Nanobody substitutions against a bacterial CoA-binding protein

An isoleucine on a helix of the target, a bacterial CoA-binding protein, met four side chains from the starting nanobody's CDR3. Beside it, target loops offered a leucine, a tyrosine and an asparagine to CDR1 and CDR2. All structures and binding effects described here were computed, not measured.

Target sequence: MTTQEILTKYNTIAVFGMSGNPTKAAYEVPEFMMKNGYKIIPINLVEKEILGKEVYHSIMEVPDKIEILDVFRPSQEALDVVKQAIERKKAKGDIDVIWLQLGIYNDEAKELAEQNGIEFVQNKCLKIEYNSQIKD

Starting nanobody: QVQLVQSGGGLVQAGGSLRLSCAASVRISSIDVMGWYRQAPGKQRELVADIQNDGRTFYADSGKGRFTISRDNAKNTVYLQMNRLKPEDTAVYYCHAVTFGGGLHDAWGQGTQVTVSS

Modelled complex:
Amino acid sequence: MTTQEILTKYNTIAVFGMSGNPTKAAYEVPEFMMKNGYKIIPINLVEKEILGKEVYHSIMEVPDKIEILDVFRPSQEALDVVKQAIERKKAKGDIDVIWLQLGIYNDEAKELAEQNGIEFVQNKCLKIEYNSQIKD
Amino acid sequence: QVQLVQSGGGLVQAGGSLRLSCAASVRISSIDVMGWYRQAPGKQRELVADIQNDGRTFYADSGKGRFTISRDNAKNTVYLQMNRLKPEDTAVYYCHAVTFGGGLHDAWGQGTQVTVSS
């Protein structure tokens, strides 16, 4: 799927590594998407609340359906994140897309995700793609 | 605001080479990611290659092994060397820059036509 098709088809975005710090891309990008009608579910290991929303501490703990798993973690962690996403997909049947943010790419993670029927985007910013493919 | 001025491009026969240049209005050491996208008629704009301020590079599969991105801090410019060009490389190429400090900001160059004839 193209990024335009993904952002048109799906609405619910779980953000792995979301930040509570407003100066970080990992806060600004999800906030932007939320203001543009996307449902944002924060995942962070230590924070309790971000943008007035409950923060979950793992992908598996998220009670809502996950369509897009958005990843703000270093490239070397991406393979482990994909493995956790596959475990959730097997258990709950969700997670249609894994999206690695701008500056984050891992071809081994891409291969594994696609082998398990998960669409994979890497090295792209959700906000930049939304502005260029949807809003424009 | 970061301004990007592109040069290079044009018409070339298949198998030929072109080098695209993108000069920034600020020091490129202060820009977190610079690179090129391309858009063919009727297609989505797609990433071709980018380079981070720490020197890490990313290449889309379409140009991997044929294209090389590089930066010259002294000239404040990023280059895309495109070798063994194919007709399917025909597109408008856009330079792109992203900064994270002080909020996320991005800028696009004006676009440069690359046409590869068979």

Numbering runs sequentially along each chain and follows no antibody scheme. Each variant was made from and compared with the baseline, the best design up to that point.

The first variant carried Asp106→Asn in CDR3, where the aspartate lay against target Ile128. It was predicted to bind much more weakly. The nanobody could no longer be placed reliably on the target. Asparagine keeps the size and removes the charge, but a contact with a nonpolar residue did not explain why that should matter.

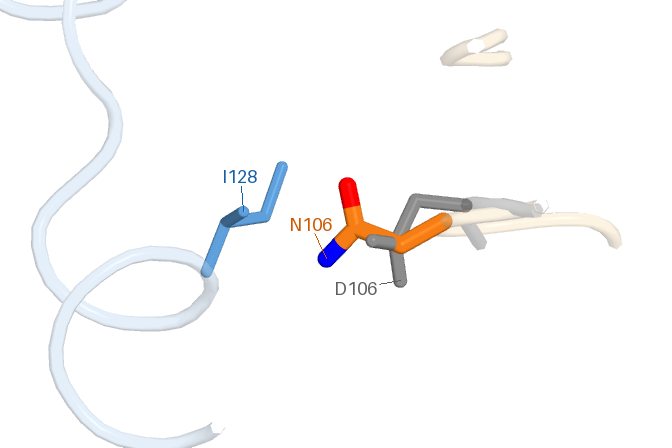
Asp106→Asn beside target Ile128, overlaid on the baseline pose, with the old side chain in gray, the new one in orange and the target in blue. Only one of the repeated predictions is pictured each time, with dashes for its possible hydrogen bonds; the discussion ignores those that don't recur across predictions.

His96→Ile replaced another CDR3 residue that rested on target Ile128. The modelled interface deteriorated sharply, leaving no dependable binding geometry. Two isoleucines are chemically compatible, so hydrophobic character alone was apparently not enough in this setting.

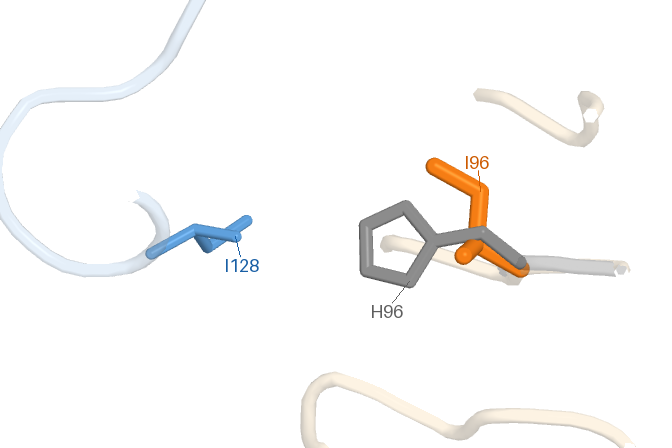
His96→Ile near target Ile128, overlaid on the baseline pose.

Gly103→Leu/Leu104→Tyr enlarged two neighbours in CDR3. The glycine had grazed target Glu28, while the leucine had hydrogen-bonded to Glu28 through its backbone and touched target Ile128. The modelled interaction became far weaker, with no clear placement. Crowding or the loss of glycine's flexibility could have been responsible.

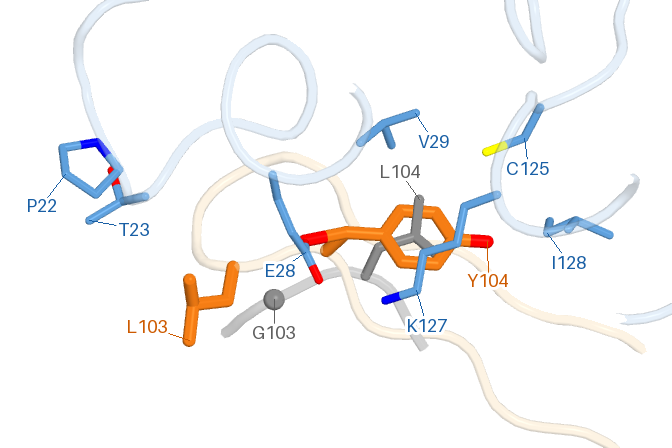
Gly103→Leu/Leu104→Tyr among target residues including Glu28, Val29, Lys127 and Ile128.

Gly103→Tyr/Leu104→Tyr put aromatic rings at the same two positions, next to target Glu28 and Ile128. This pair was predicted to be strongly deleterious, and its contacts were uncertain. Both pairs removed the glycine and introduced Tyr104, so neither change could be blamed alone.

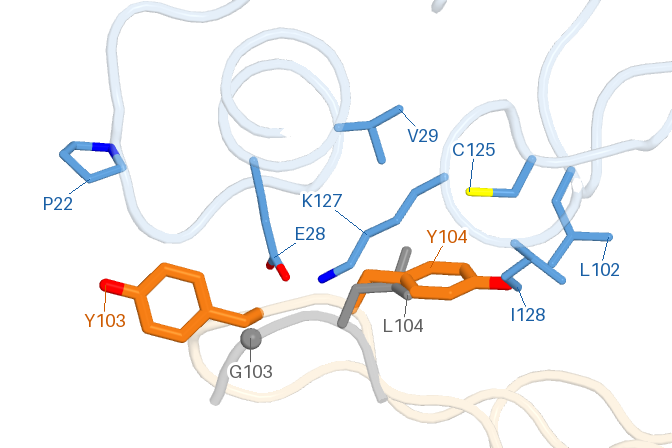
Gly103→Tyr/Leu104→Tyr overlaid on the baseline pose near target Glu28, Leu102 and Ile128.

Gln52→Leu/Asp106→Met made two polar positions nonpolar. In CDR2, Gln52 had hydrogen-bonded to the backbone of target Gly103, while Asp106 in CDR3 met target Ile128. Predicted binding was much weaker, and no reliable complex emerged. Leucine cannot form that hydrogen bond, although the methionine might equally have caused the loss.

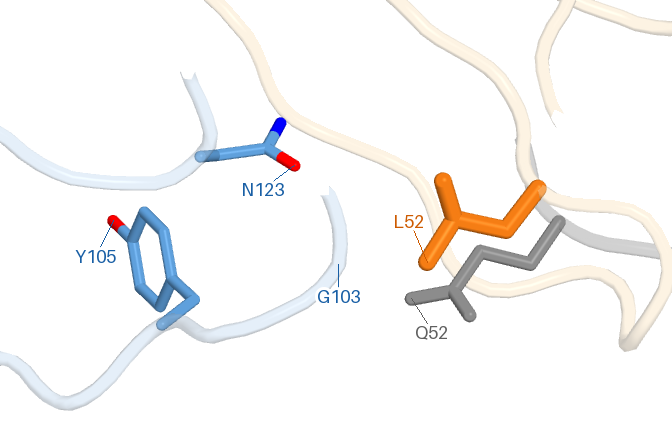
Gln52→Leu with target Gly103, Tyr105 and Asn123.

Arg56→Lys/Phe58→Asn altered CDR2. The arginine had only brushed target Ser75, Gly103 and Tyr105, whereas the phenylalanine lay against target Tyr105, Gln122 and Asn123. The modelled interface deteriorated severely and lost its defined arrangement. Since lysine keeps the positive charge, removal of the broad aromatic surface seemed the likelier cause, though it was not tested alone.

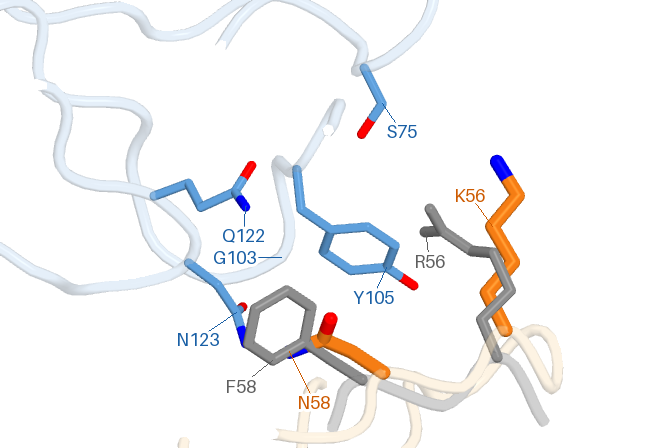
Arg56→Lys/Phe58→Asn with target Ser75, Gly103, Tyr105, Gln122 and Asn123.

Thr57→Ser/His96→Phe changed a CDR2 threonine whose backbone hydrogen-bonded to target Tyr105, along with the histidine at target Ile128. The variant was predicted to bind far more weakly, and its position on the target was unresolved. Serine retains the backbone groups, but losing threonine's branch might have loosened the loop, or phenylalanine might have fitted poorly.

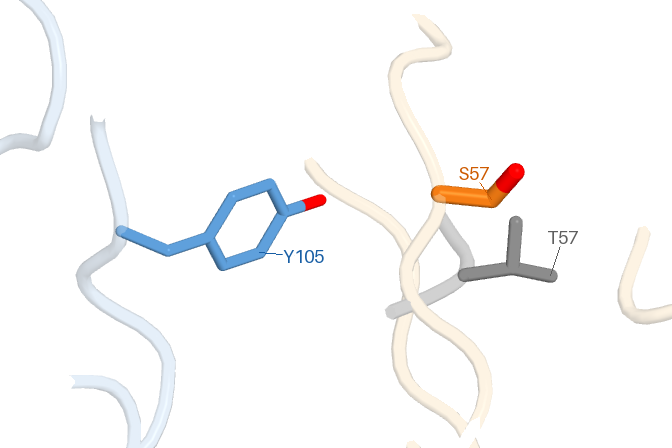
Thr57→Ser beside target Tyr105.

Gln52→Tyr/Asp106→Ser exchanged the glutamine bonded to target Gly103 for a ring and shortened the residue touching target Ile128. The modelled interaction got much weaker. With no trustworthy structure, the contacts could not show which substitution was responsible.

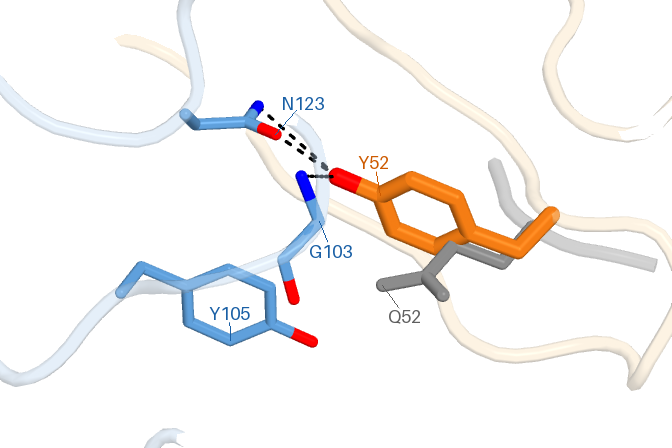
Gln52→Tyr with target Gly103, Tyr105 and Asn123.

His96→Ser placed a small polar group where the histidine ring had met target Ile128. It was predicted to be highly deleterious, and no settled binding mode was found. Together with the isoleucine result, this suggested that the starting design depended on histidine's particular shape or chemistry.

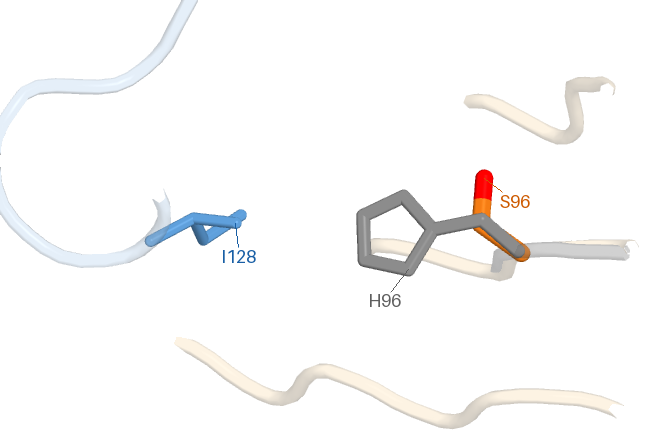
His96→Ser near target Ile128, overlaid on the baseline pose.

Leu104→Ile moved a branch in the CDR3 residue that touched target Ile128 and bonded through its backbone to target Glu28. This variant was predicted to bind more tightly and became the baseline. Isoleucine kept both interactions and also nestled against target Ala25 and Glu28. Branching nearer the backbone probably suited the space between these helical residues without adding bulk.

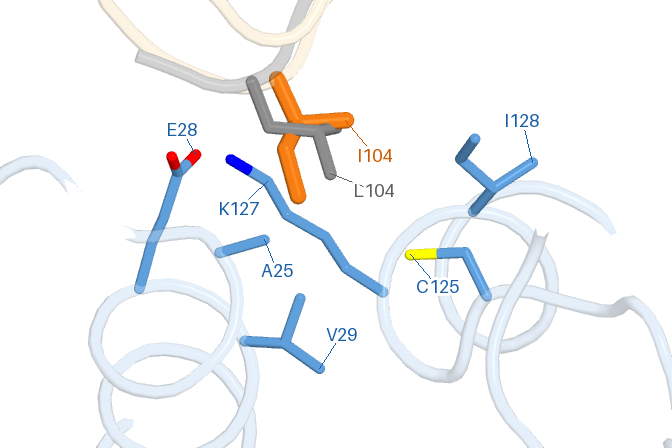
Leu104→Ile among target residues including Ala25, Glu28 and Ile128.

Gln52→Phe/Phe58→Trp changed the CDR2 glutamine bonded to target Gly103 and the ring lying on target Tyr105, Gln122 and Asn123. The modelled interface improved, and both substitutions were carried forward. Phe52 lay against target Gly103 and Tyr105, and Trp58 against target Tyr105 and Asn123. Binder Arg56 now supplied a hydrogen bond to the target Gly103 backbone. The pair plausibly covered the tyrosine with more aromatic surface while that backbone kept a polar partner, but their separate contributions were unknown.

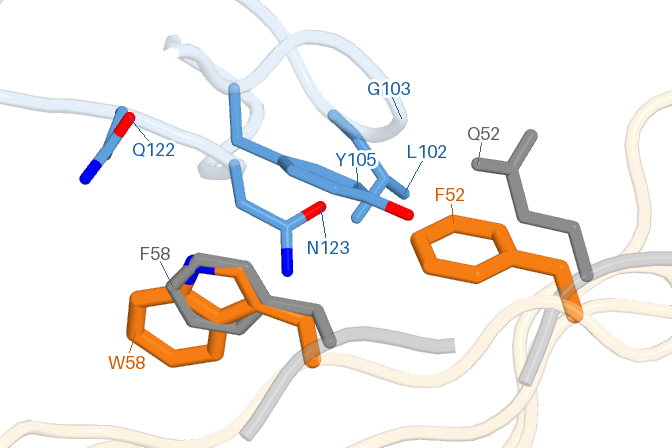
Gln52→Phe/Phe58→Trp with target Leu102, Gly103, Tyr105, Gln122 and Asn123.

Val33→Phe/Phe52→Leu enlarged the CDR1 valine touching target Leu102 and removed the ring beside target Gly103 and Tyr105. Predicted binding weakened greatly, with no credible placement. Phenylalanine may have been too bulky at position 33, or leucine may have covered the target loop less well than a flat ring.

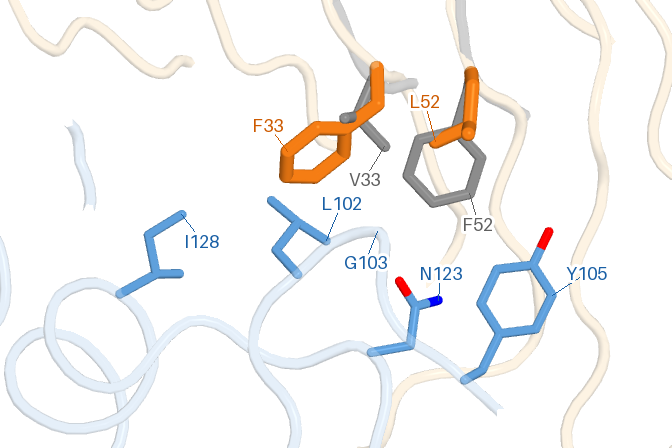
Val33→Phe/Phe52→Leu overlaid on the baseline pose near target Leu102, Gly103 and Tyr105.

Val33→Leu/Trp58→Asn lengthened the side chain at target Leu102 and replaced the tryptophan on target Tyr105 and Asn123. The combination was predicted to be strongly deleterious, and the complex was poorly defined. Both variants containing Asn58 had now fared badly, consistent with a need for a ring there, although each carried a second substitution.

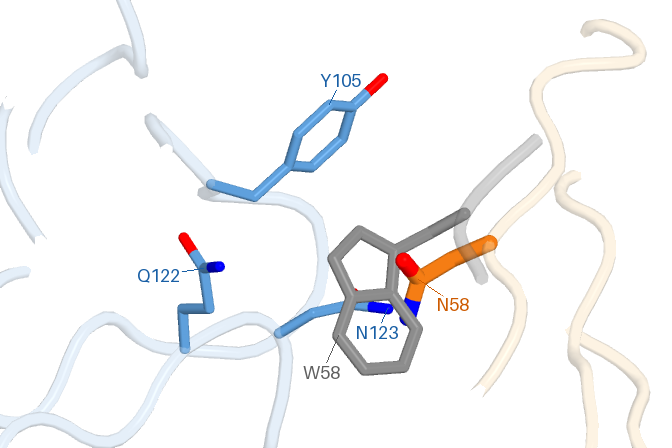
Trp58→Asn with target Tyr105, Gln122 and Asn123.

Asp106→Val made the CDR3 aspartate beside target Ile128 hydrophobic. It was predicted to be neutral and was not kept. Valine maintained the contact, but binder His96 lost its own contact with Ile128, perhaps offsetting any gain. This baseline evidently did not require a negative charge at position 106.

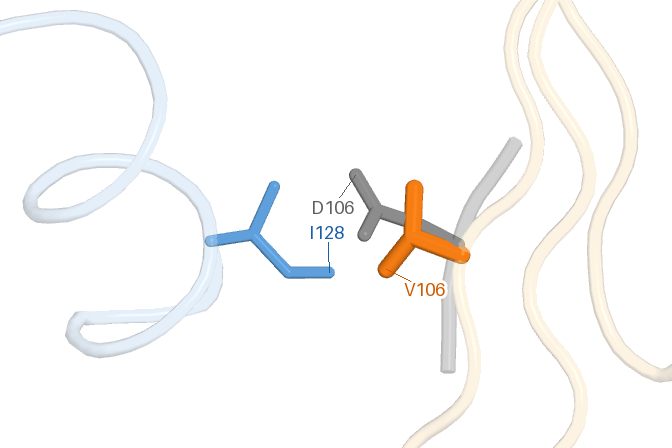
Asp106→Val beside target Ile128.

Asn53→Arg/His96→Ile changed a CDR2 residue with no consistent target contact, together with the histidine on target Ile128. The modelled interaction got stronger, and the pair joined the baseline. Arg53 found no lasting partner and Ile96 only skimmed Ile128, but the backbone of binder Ile104 gained a hydrogen bond to target Lys127, suggesting that CDR3 had shifted. His96→Ile alone had been very damaging in the starting design, so either Arg53 or the intervening substitutions presumably altered or outweighed its effect.

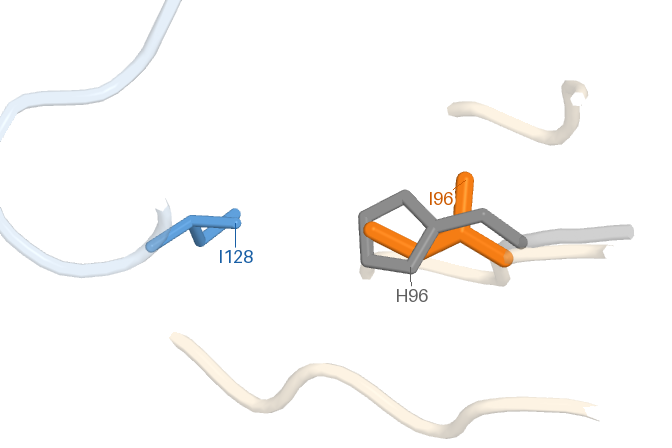
His96→Ile beside target Ile128.

Val98→Ser/Ile104→His made two CDR3 residues polar. The valine had bridged target Leu102 and Ile128. The isoleucine had touched target Ala25, Glu28 and Ile128, with backbone bonds to Glu28 and Lys127. The modelled interface deteriorated drastically, and no firm orientation remained. Polar groups probably suited this largely nonpolar patch poorly, though the two effects were not separated.

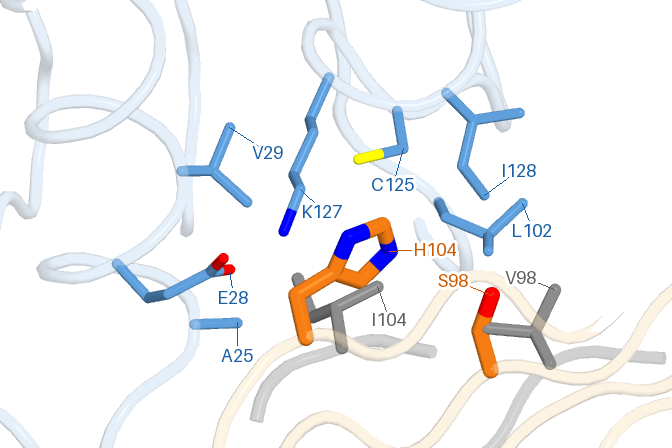
Val98→Ser/Ile104→His among target residues including Ala25, Glu28, Leu102 and Ile128.

Asp106→Glu lengthened the acidic side chain at target Ile128 by one carbon. Predicted binding was essentially unchanged, so the aspartate stayed. Glutamate kept the contact and reached target Asn131 with a hydrogen bond, whose value may have been cancelled by the cost of ordering a longer side chain.

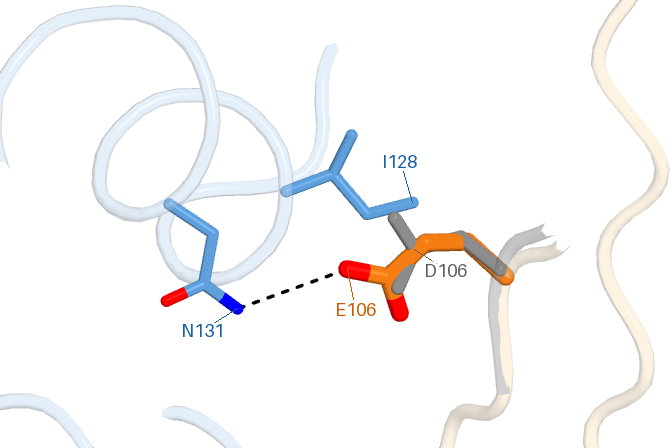
Asp106→Glu with target Ile128 and Asn131.

The best design carried Gln52→Phe/Asn53→Arg/Phe58→Trp/His96→Ile/Leu104→Ile. It was predicted to bind far more tightly than the starting nanobody, and its interface was modelled with confidence.

Final nanobody: QVQLVQSGGGLVQAGGSLRLSCAASVRISSIDVMGWYRQAPGKQRELVADIFRDGRTWYADSGKGRFTISRDNAKNTVYLQMNRLKPEDTAVYYCIAVTFGGGIHDAWGQGTQVTVSS

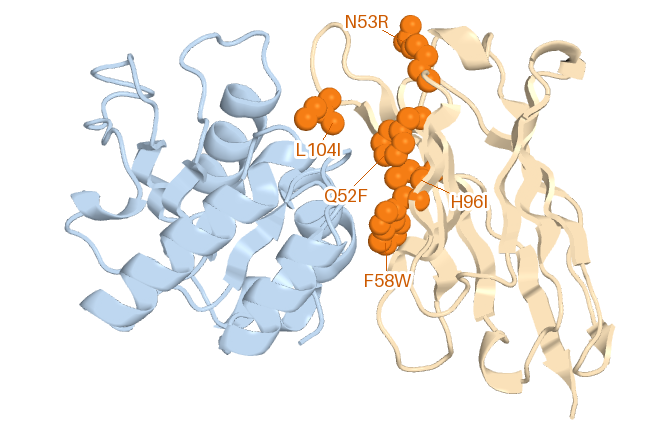
The final complex, with the target in pale blue, the nanobody in pale orange and the substituted side chains as orange spheres.

The predictions favored a binder that covered two neighbouring patches. Around target Leu102 and Ile128, they favored compact hydrophobic side chains: binder Val33, Val98 and especially Ile104, the only substitution shown to help by itself, whose backbone bonded to target Glu28 and Lys127. Binder Phe100 also touched Leu102. Around target Tyr105, they favored aromatic rings at binder positions 52 and 58, flanked by hydrogen bonds from Asp50 to target Asn123 and from Arg56 to target Gly103. Framework residues that were never varied added polar contacts, including Tyr37 with target Glu129, Gln44 with the target's N-terminal residues, and a salt bridge from Lys64 to target Asp107.

Binder positions 96 and 106 appeared to depend on context: every variant that changed them in the starting design fared badly, yet later baselines accommodated isoleucine at 96 and valine or glutamate at 106. Judging from paired substitutions, the predictions argued against enlarging binder Val33 or Gly103, putting asparagine at 58 or serine at 98, and placing a polar ring at 104.